# Reading the interface between a minibinder and a Chromatiaceae plasmid-related protein

Target sequence: MPLEETAPDPVMPSVVTAAATRARQPYRHSRPVFDLRVRIQSEYARRLLRDREFRPAMHALYGIEVILHLVSDDDEAEQVETLIRARLEGLADELQREIARVQILLADRGLDKTRPRYTHPITATVHVASPAIALYANLIQELDRLLMGLDTLWLSGLLPSKERLAVAMRWRHRIGGAGQEFIGLHRRAYAAAERRGQRAAVDAAAREVVSVPEEEVLETDASDEDPPPADEPA

Starting binder sequence: MTEKEKLEMKREKMRGIIAQNREYTRVVSKEYREDIKNSKDPEERKDLEEEYEEFKKTQGVLLALLLEKLERLEKM

Modelled complex:
Amino acid sequence: MPLEETAPDPVMPSVVTAAATRARQPYRHSRPVFDLRVRIQSEYARRLLRDREFRPAMHALYGIEVILHLVSDDDEAEQVETLIRARLEGLADELQREIARVQILLADRGLDKTRPRYTHPITATVHVASPAIALYANLIQELDRLLMGLDTLWLSGLLPSKERLAVAMRWRHRIGGAGQEFIGLHRRAYAAAERRGQRAAVDAAAREVVSVPEEEVLETDASDEDPPPADEPA
Amino acid sequence: MTEKEKLEMKREKMRGIIAQNREYTRVVSKEYREDIKNSKDPEERKDLEEEYEEFKKTQGVLLALLLEKLERLEKM
């Protein structure tokens, strides 16, 4: 039986202490998440990772997953999840075919194990809360792999600079475009879900999220207990 | 599986989704605050602050709807 507690406001010790006492034994659900470190070396994959829409696209993929559990029966949710997955896997399959073609060209010229060094690699941490997030982040890693192969061909005099750039720009547009599609889908799904929900409850929950910063004041605090268990009086 | 057991499984699934939503919001909010704090470009900081406010609003709505659905499941 799960146990949950919360401690809402940090700055008034006697009141907070009483609330924290009731909330100091919150049940903490164990849930699967993982942090995926994404290291990107090529310039155009770096630009995609730094695009202002990259993080919002990932949040959109997460938000769609949540909304599906809110508004759909299991069959409808599975259908939408399948469409999103098919979209992402379609892009990944095409990328992998292009990578394979480039690897054949490299092998034909004895360059299949040759990789350039890059002067400004970047690392980002992706918080994977759904499979779609991992799939989307992997597209950027696969693009980086493709572009590194194209850079090897270019530096070896086997690929014109114009053709190399055209491939990089096309894929940045395609992957960024998919992200924009997910942001749009999420926006429409969110608006539909909000219309079904209670306005007052929505406003109260939004205020709760705004108060998240007080958890950061005590990074190792002893009062970070979750909500009390279901059978607890509070 | 009985109807009682099916209903309790739905409740437990929803509790897990709610807990995941709270943790995702906490972690991503921390990331936004760090990026805003470390930004040295006023225009970049403004963009990050707007993005963070939209994220907080969106997560608040989703949490409220999740809690409402759990409440309905518990009344069945």

The target is a plasmid-related protein from Chromatiaceae, or possibly one domain of it. Much of the site is helical, including a stretch that carries Arg55, His59, Tyr62, Val66, His69 and Leu70, and another that carries Tyr190. Strand residue His127 and loop residues such as Arg31, Arg52 and Ala129 also contribute.

The binder has 76 residues and meets this surface with two helices. Helix 1 lies along target Tyr62, His59 and His127, while helix 2 runs from target Arg52 toward Tyr190 and Leu70. All structures and outcomes here are computed predictions, untested by experiment. Each candidate is made from the best design so far, called the baseline, and is compared with it.

## Contacts around target Ala129, His127 and His59

What happens when Q20N in helix 1 is combined with T58S in helix 2?

The modelled interaction gets weaker, and the starting design remains the baseline. Binder Gln20 hydrogen-bonds to the backbone of target Ala129, whereas the shorter Asn20 only grazes target Arg31, Pro32, Val33 and Tyr62. Binder Thr58 rests against target Tyr190, but serine, lacking the methyl group, makes only faint contact with that ring and target His186. Lost reach is a plausible cause at either position, though the two effects cannot be separated.

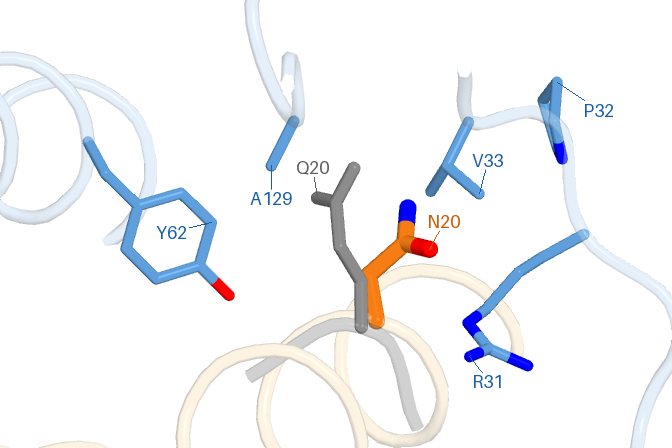
Q20N beside target Arg31, Pro32, Val33, Tyr62 and Ala129, with the old side chain in gray, the new one in orange and target residues in blue. Here and below, any dashes link polar atoms that lie close in one sampled model; the text counts only contacts that most of the models share.

How does the design respond to V27L in helix 1?

The modelled interface improves, and V27L is carried forward. Both valine and leucine lie against target His127, so the partner stays the same. Leucine extends one carbon farther from the helix and may cover the histidine ring more fully.

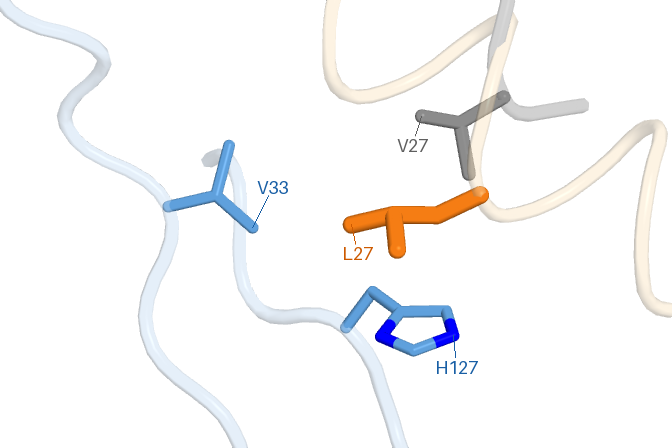
V27L with target Val33 and His127.

What do K30F in helix 1 and F55Y in helix 2 do together?

They are predicted to impair binding, and neither is kept. Binder position 30 has no lasting target contact as lysine or phenylalanine, and Tyr55 sits against target His59 as Phe55 does. The binder shifts, however, losing the hydrogen bond from its Asn21 side chain to target Tyr62, the salt bridge from its Asp47 to target Arg52, and the contact between its Leu62 and target Val66. The cost may lie in these indirect losses, and either substitution could be responsible.

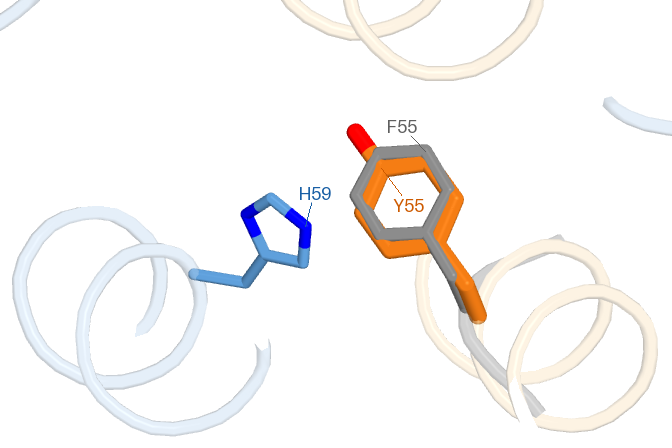
F55Y next to target His59, with the old binder laid onto the new pose.

What follows from R22S in helix 1?

The modelled interface deteriorates sharply, so Arg22 stays. Neither arginine nor serine holds a steady contact with the target here. Yet the binder moves, and its nearby Gln20 and Tyr24 lose their packing against target Ala129 and His127, respectively. Serine favors helices less than arginine does and might unsettle this segment, but direct contacts do not explain so large an effect.

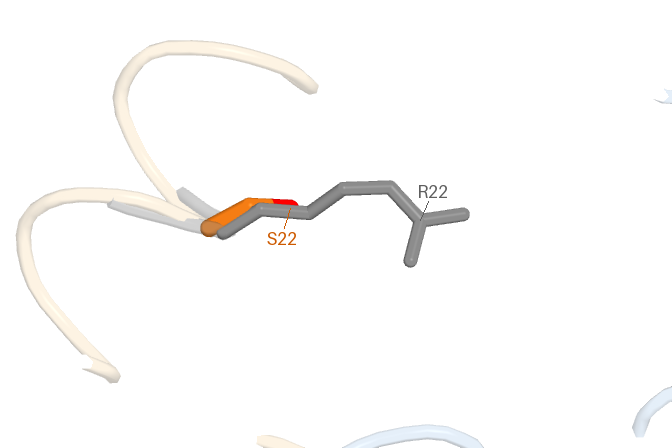
R22S with the old binder overlaid on the new pose and no target residue near enough to draw.

## The Val66–Leu70 patch and the target's loops

How does L66F in helix 2 fare?

It is expected to reduce affinity greatly and is dropped. Binder Leu66 nestles against target Val66 and Leu70. Phenylalanine reaches the same hydrophobic residues, but the binder repositions, and a new hydrogen bond from its Glu12 to target His29 does not make up the difference. A broad, rigid ring probably fits this patch less well than a branched aliphatic side chain.

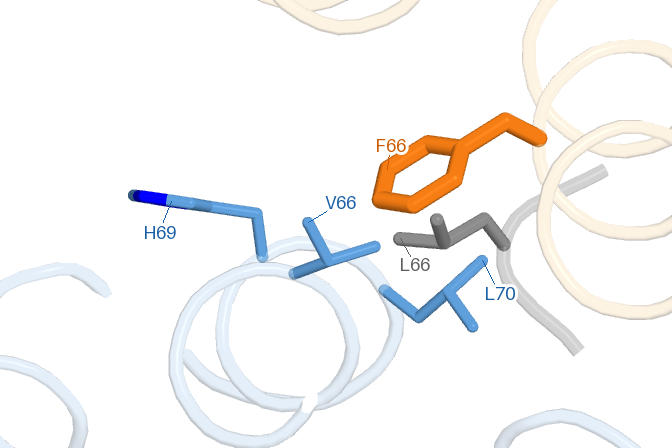
L66F beside target Val66, His69 and Leu70.

What is the effect of pairing R15K in helix 1 with E53N in helix 2?

Predicted binding is about the same, and the baseline stands. Binder Arg15 makes a backbone hydrogen bond to target His29, while Lys15 has no persistent partner in the shifted complex. Binder position 53 has none before or after. The His29 bond therefore seems to add little, although the substitutions are tested only as a pair.

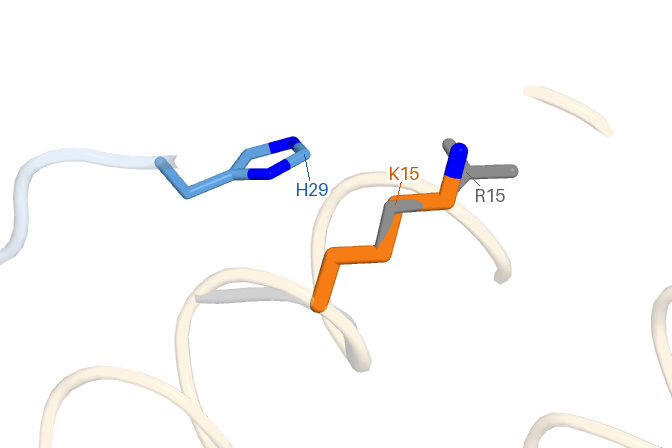
R15K near target His29, with the old binder superimposed on the new pose.

What does D47F do in helix 2?

It leaves the modelled interaction essentially unchanged and is not adopted. The salt bridge between binder Asp47 and target Arg52 gives way to a phenyl ring lying against that arginine, with some movement of the binder. Aromatic rings often associate favorably with arginine, so one kind of contact may be replacing another.

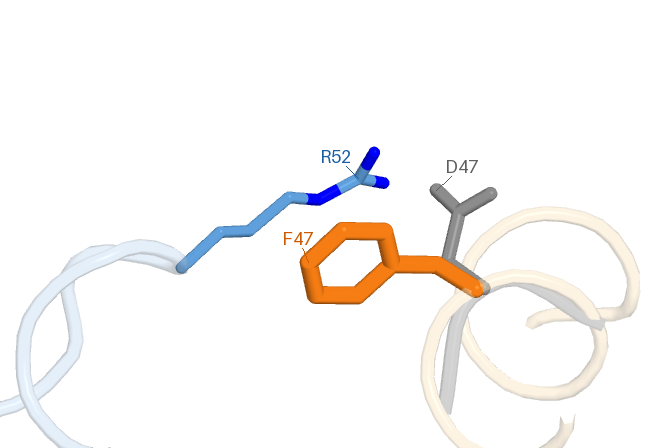
D47F and target Arg52, with the old binder laid onto the new pose.

How does the candidate carrying L66Y compare with the baseline?

This substitution is expected to hurt badly, and Leu66 is retained. Leucine's contacts with target Val66 and Leu70 cannot be compared with new ones, because the tyrosine variant has no reliably predicted placement. Since phenylalanine also fares poorly, aromatic bulk is a likelier shared cause than tyrosine's hydroxyl group alone.

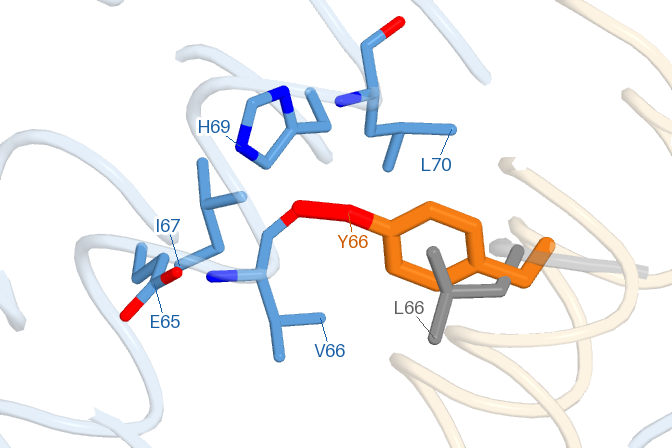
L66Y with target Glu65, Val66, Ile67, His69 and Leu70.

## The margins of helix 1 and the contact with target Tyr190

What comes of reversing a charge in helix 1 with R33E?

Expected affinity hardly moves, so the baseline is unchanged. Neither Arg33 nor Glu33 of the binder engages the target consistently, which probably explains why the sign of the charge matters so little.

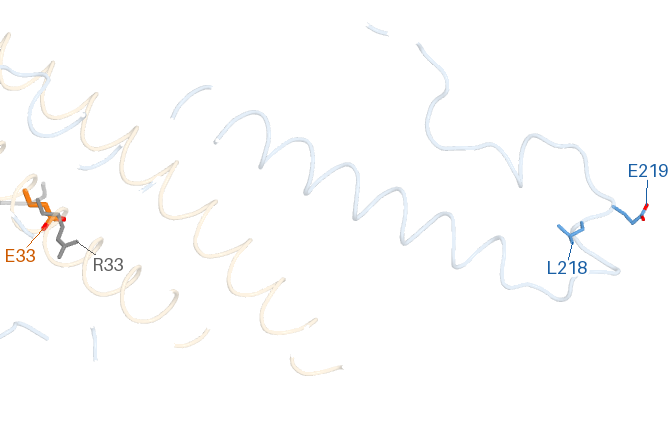
R33E with target Leu218 and Glu219.

And what about R33H at the same position?

The modelled interface is again no better or worse, and Arg33 stays. Histidine, like arginine, finds no stable partner on the target. The position appears to accept positive, negative and largely neutral side chains alike.

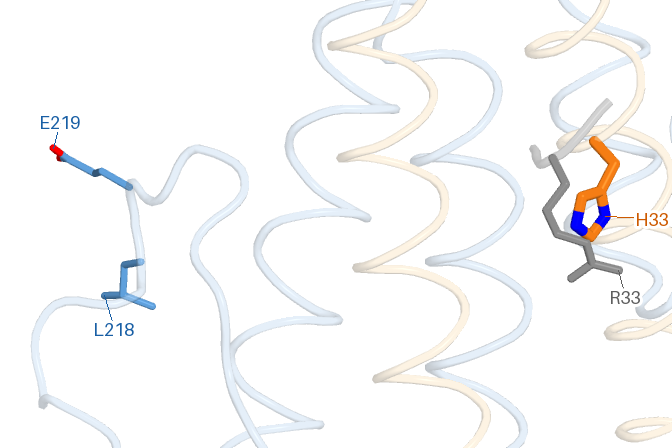
R33H with target Leu218 and Glu219.

What happens with T58V in helix 2?

The modelled interaction gets stronger, and T58V joins V27L in the baseline. Binder residue 58 leans on target Tyr190 before and after, although the pose adjusts. Valine has nearly threonine's shape, with a methyl group in place of the hydroxyl, and so probably offers the aromatic ring a better nonpolar surface. This reading also fits the fading contact of Ser58, though that earlier candidate carries Q20N as well.

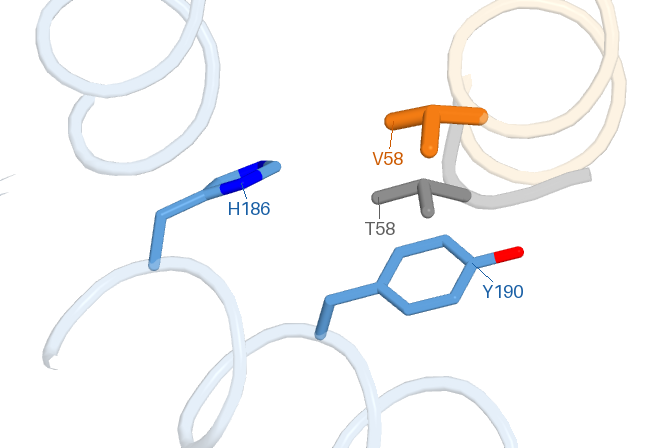
T58V beside target His186 and Tyr190.

How does R33E behave on the baseline that contains Val58?

It makes no appreciable difference to predicted binding and is left out. The binder's placement changes this time, but its residue 33 still lacks a regular target contact in either form.

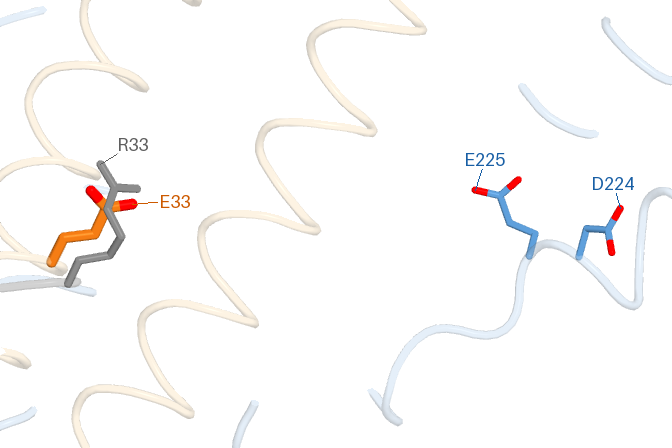
R33E with target Asp224 and Glu225.

What results from E3P, near the beginning of helix 1?

The modelled interaction holds about level, and the baseline keeps Glu3. Neither residue has a sustained contact with the target. A shift brings binder Tyr24 against target Ile133 without evident benefit. Proline usually disrupts the middle of a helix but is often accommodated in the first turn, which may explain the tolerance.

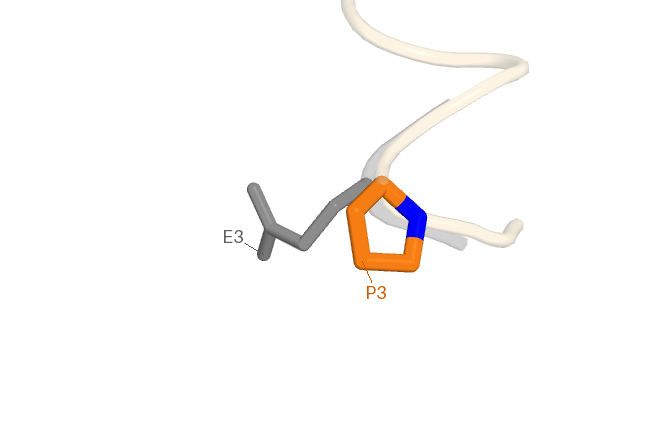
E3P, with no target residue close enough to be shown.

## Around target Arg55 and His59, and the far end of helix 2

What is the combined effect of D35Q in helix 1 and K69Y in helix 2?

The pair is expected to reduce affinity and is discarded. Binder Asp35 forms a salt bridge with target Arg55, which neutral glutamine replaces with a hydrogen bond. Binder Lys69 hydrogen-bonds to the backbone of target His69 and Leu70, while tyrosine keeps only the packing against Leu70.

As the complex rearranges, binder Lys13 meets target His69 and binder Glu51 pairs with target Arg55, but these gains do not offset the change. The lost charge at position 35, the lost backbone bonds at position 69, or both could be to blame.

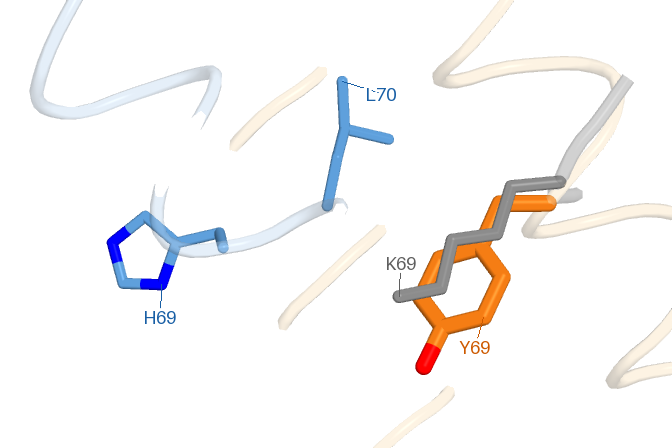
K69Y next to target His69 and Leu70.

How do K4A and V28N, both in helix 1, affect the design?

Together they are predicted to improve binding, and both enter the baseline. Binder position 4 has no steady partner as lysine or alanine. Asn28 lies against target His59 as Val28 does, and its amide may suit the polar ring, though no new hydrogen bond appears there. In the adjusted pose, binder Tyr24 gains packing against target His59, and binder Glu51 forms a salt bridge with target Arg55. The benefit may come from this reseating, and neither substitution can be credited alone.

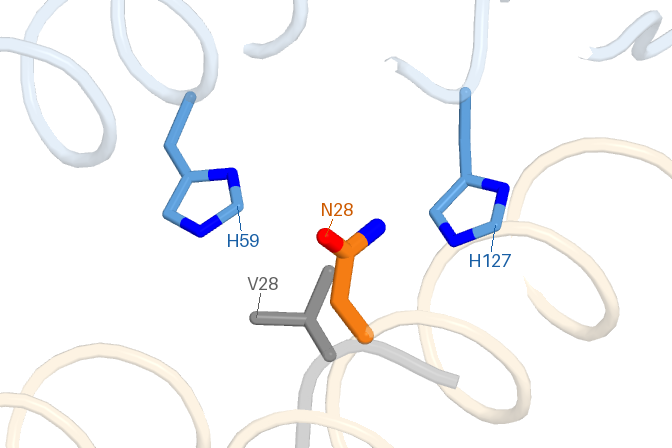
V28N with target His59 and His127.

What does L67K do in helix 2?

It is expected neither to help nor to hurt, and is not taken forward. Binder residue 67 stays free of consistent target contacts, and a hydrogen bond gained between binder Gln20 and target Arg31 as the pose moves brings no clear advantage. Consecutive helical residues point in different directions, which probably explains why position 67 accepts this change beside the sensitive Leu66.

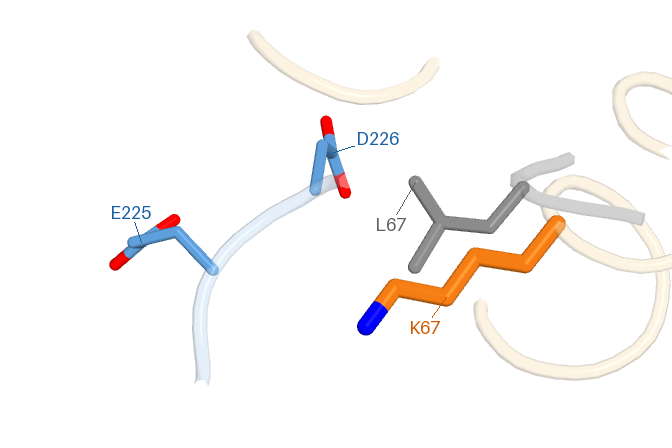
L67K with target Glu225 and Asp226.

What follows when E34Q removes a charge from helix 1?

The modelled interface is about as good as before, so Glu34 remains. The binder shifts, but neither glutamate nor glutamine makes a durable target contact, leaving no steady charge pairing with the target to lose.

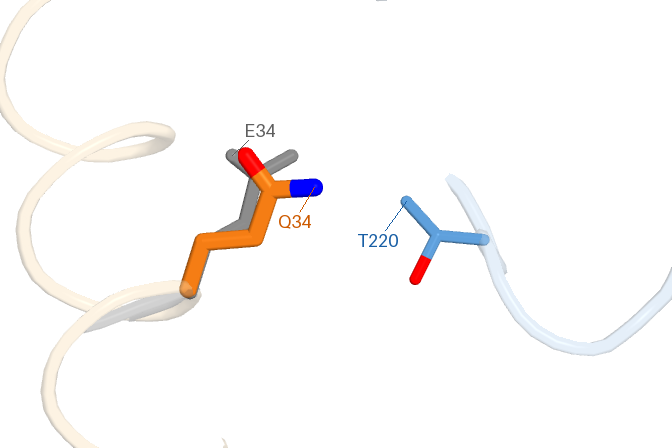
E34Q and target Thr220, with the old binder overlaid on the new pose.

How does the design take E51S in helix 2?

Predicted affinity stays roughly where it is, and the baseline keeps Glu51. That glutamate forms a salt bridge with target Arg55 and rests against target Pro56, whereas serine merely brushes the proline. Elsewhere, binder Glu44 gains a salt bridge with target Arg50, and binder Ala64 meets target Val202. These contacts may compensate, or the Glu51 bridge may contribute little in the first place.

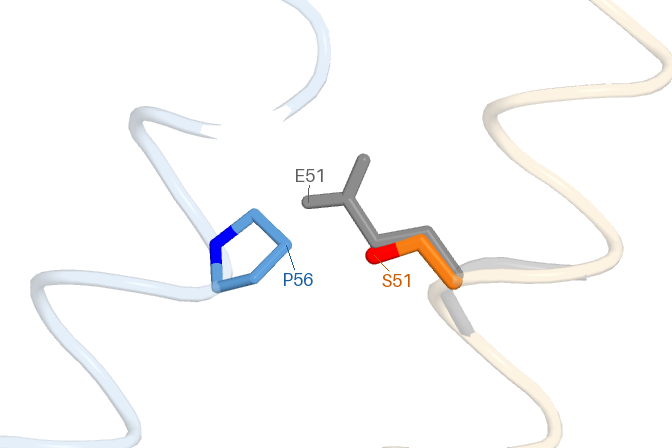
E51S near target Pro56, with the old binder superimposed on the new pose.

## The interface as a whole

The best design carries K4A, V27L, V28N and T58V. Its modelled interaction is much stronger than that of the starting binder, and its interface is predicted with confidence.

Final binder sequence: MTEAEKLEMKREKMRGIIAQNREYTRLNSKEYREDIKNSKDPEERKDLEEEYEEFKKVQGVLLALLLEKLERLEKM

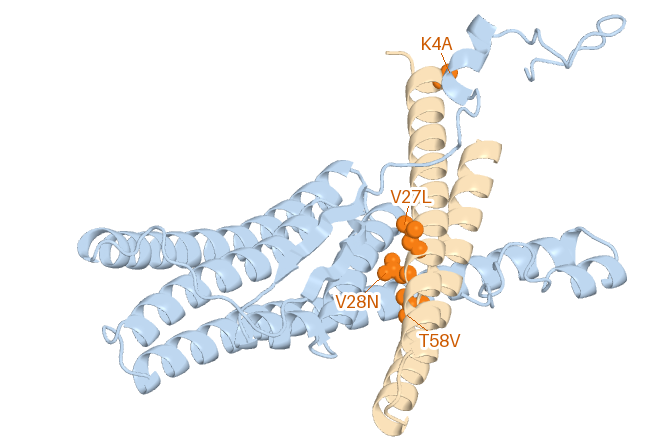
The whole final complex, with the target in pale blue, the binder in pale orange and side chains that differ from the start as orange spheres.

On helix 1, the predictions favor a mixed polar and aromatic face. Binder Gln20 reaches the backbone of target Pro32 and Ala129, binder Asn21 bonds to target Tyr62, and binder Tyr24, Asn28 and Tyr32 gather around target His59, joined by Phe55 from helix 2. Leucine is preferred to valine at binder position 27, against target His127. Asn28 is supported only together with Ala4, and the roles of Asn21, Tyr24 and Tyr32 rest on modelled contacts alone.

On helix 2, the predictions favor aliphatic side chains: binder Val58 and Val61 against target Tyr190, and binder Leu62, Leu65 and Leu66 across target Val66, Ile67 and Leu70. The direct evidence is for valine over threonine at position 58 and leucine over phenylalanine or tyrosine at position 66. Among the binder's charged contacts, those of Asp47 and Glu51 each appear replaceable, while Asp35 and Lys69 are safer kept, since changing them together weakens predicted binding.

Above all, the predictions argue against an aromatic ring at binder position 66 and against serine in place of Arg22, even though that arginine has no steady target contact. They also disfavor shortening positions 20 and 58 together, and combining K30F with F55Y.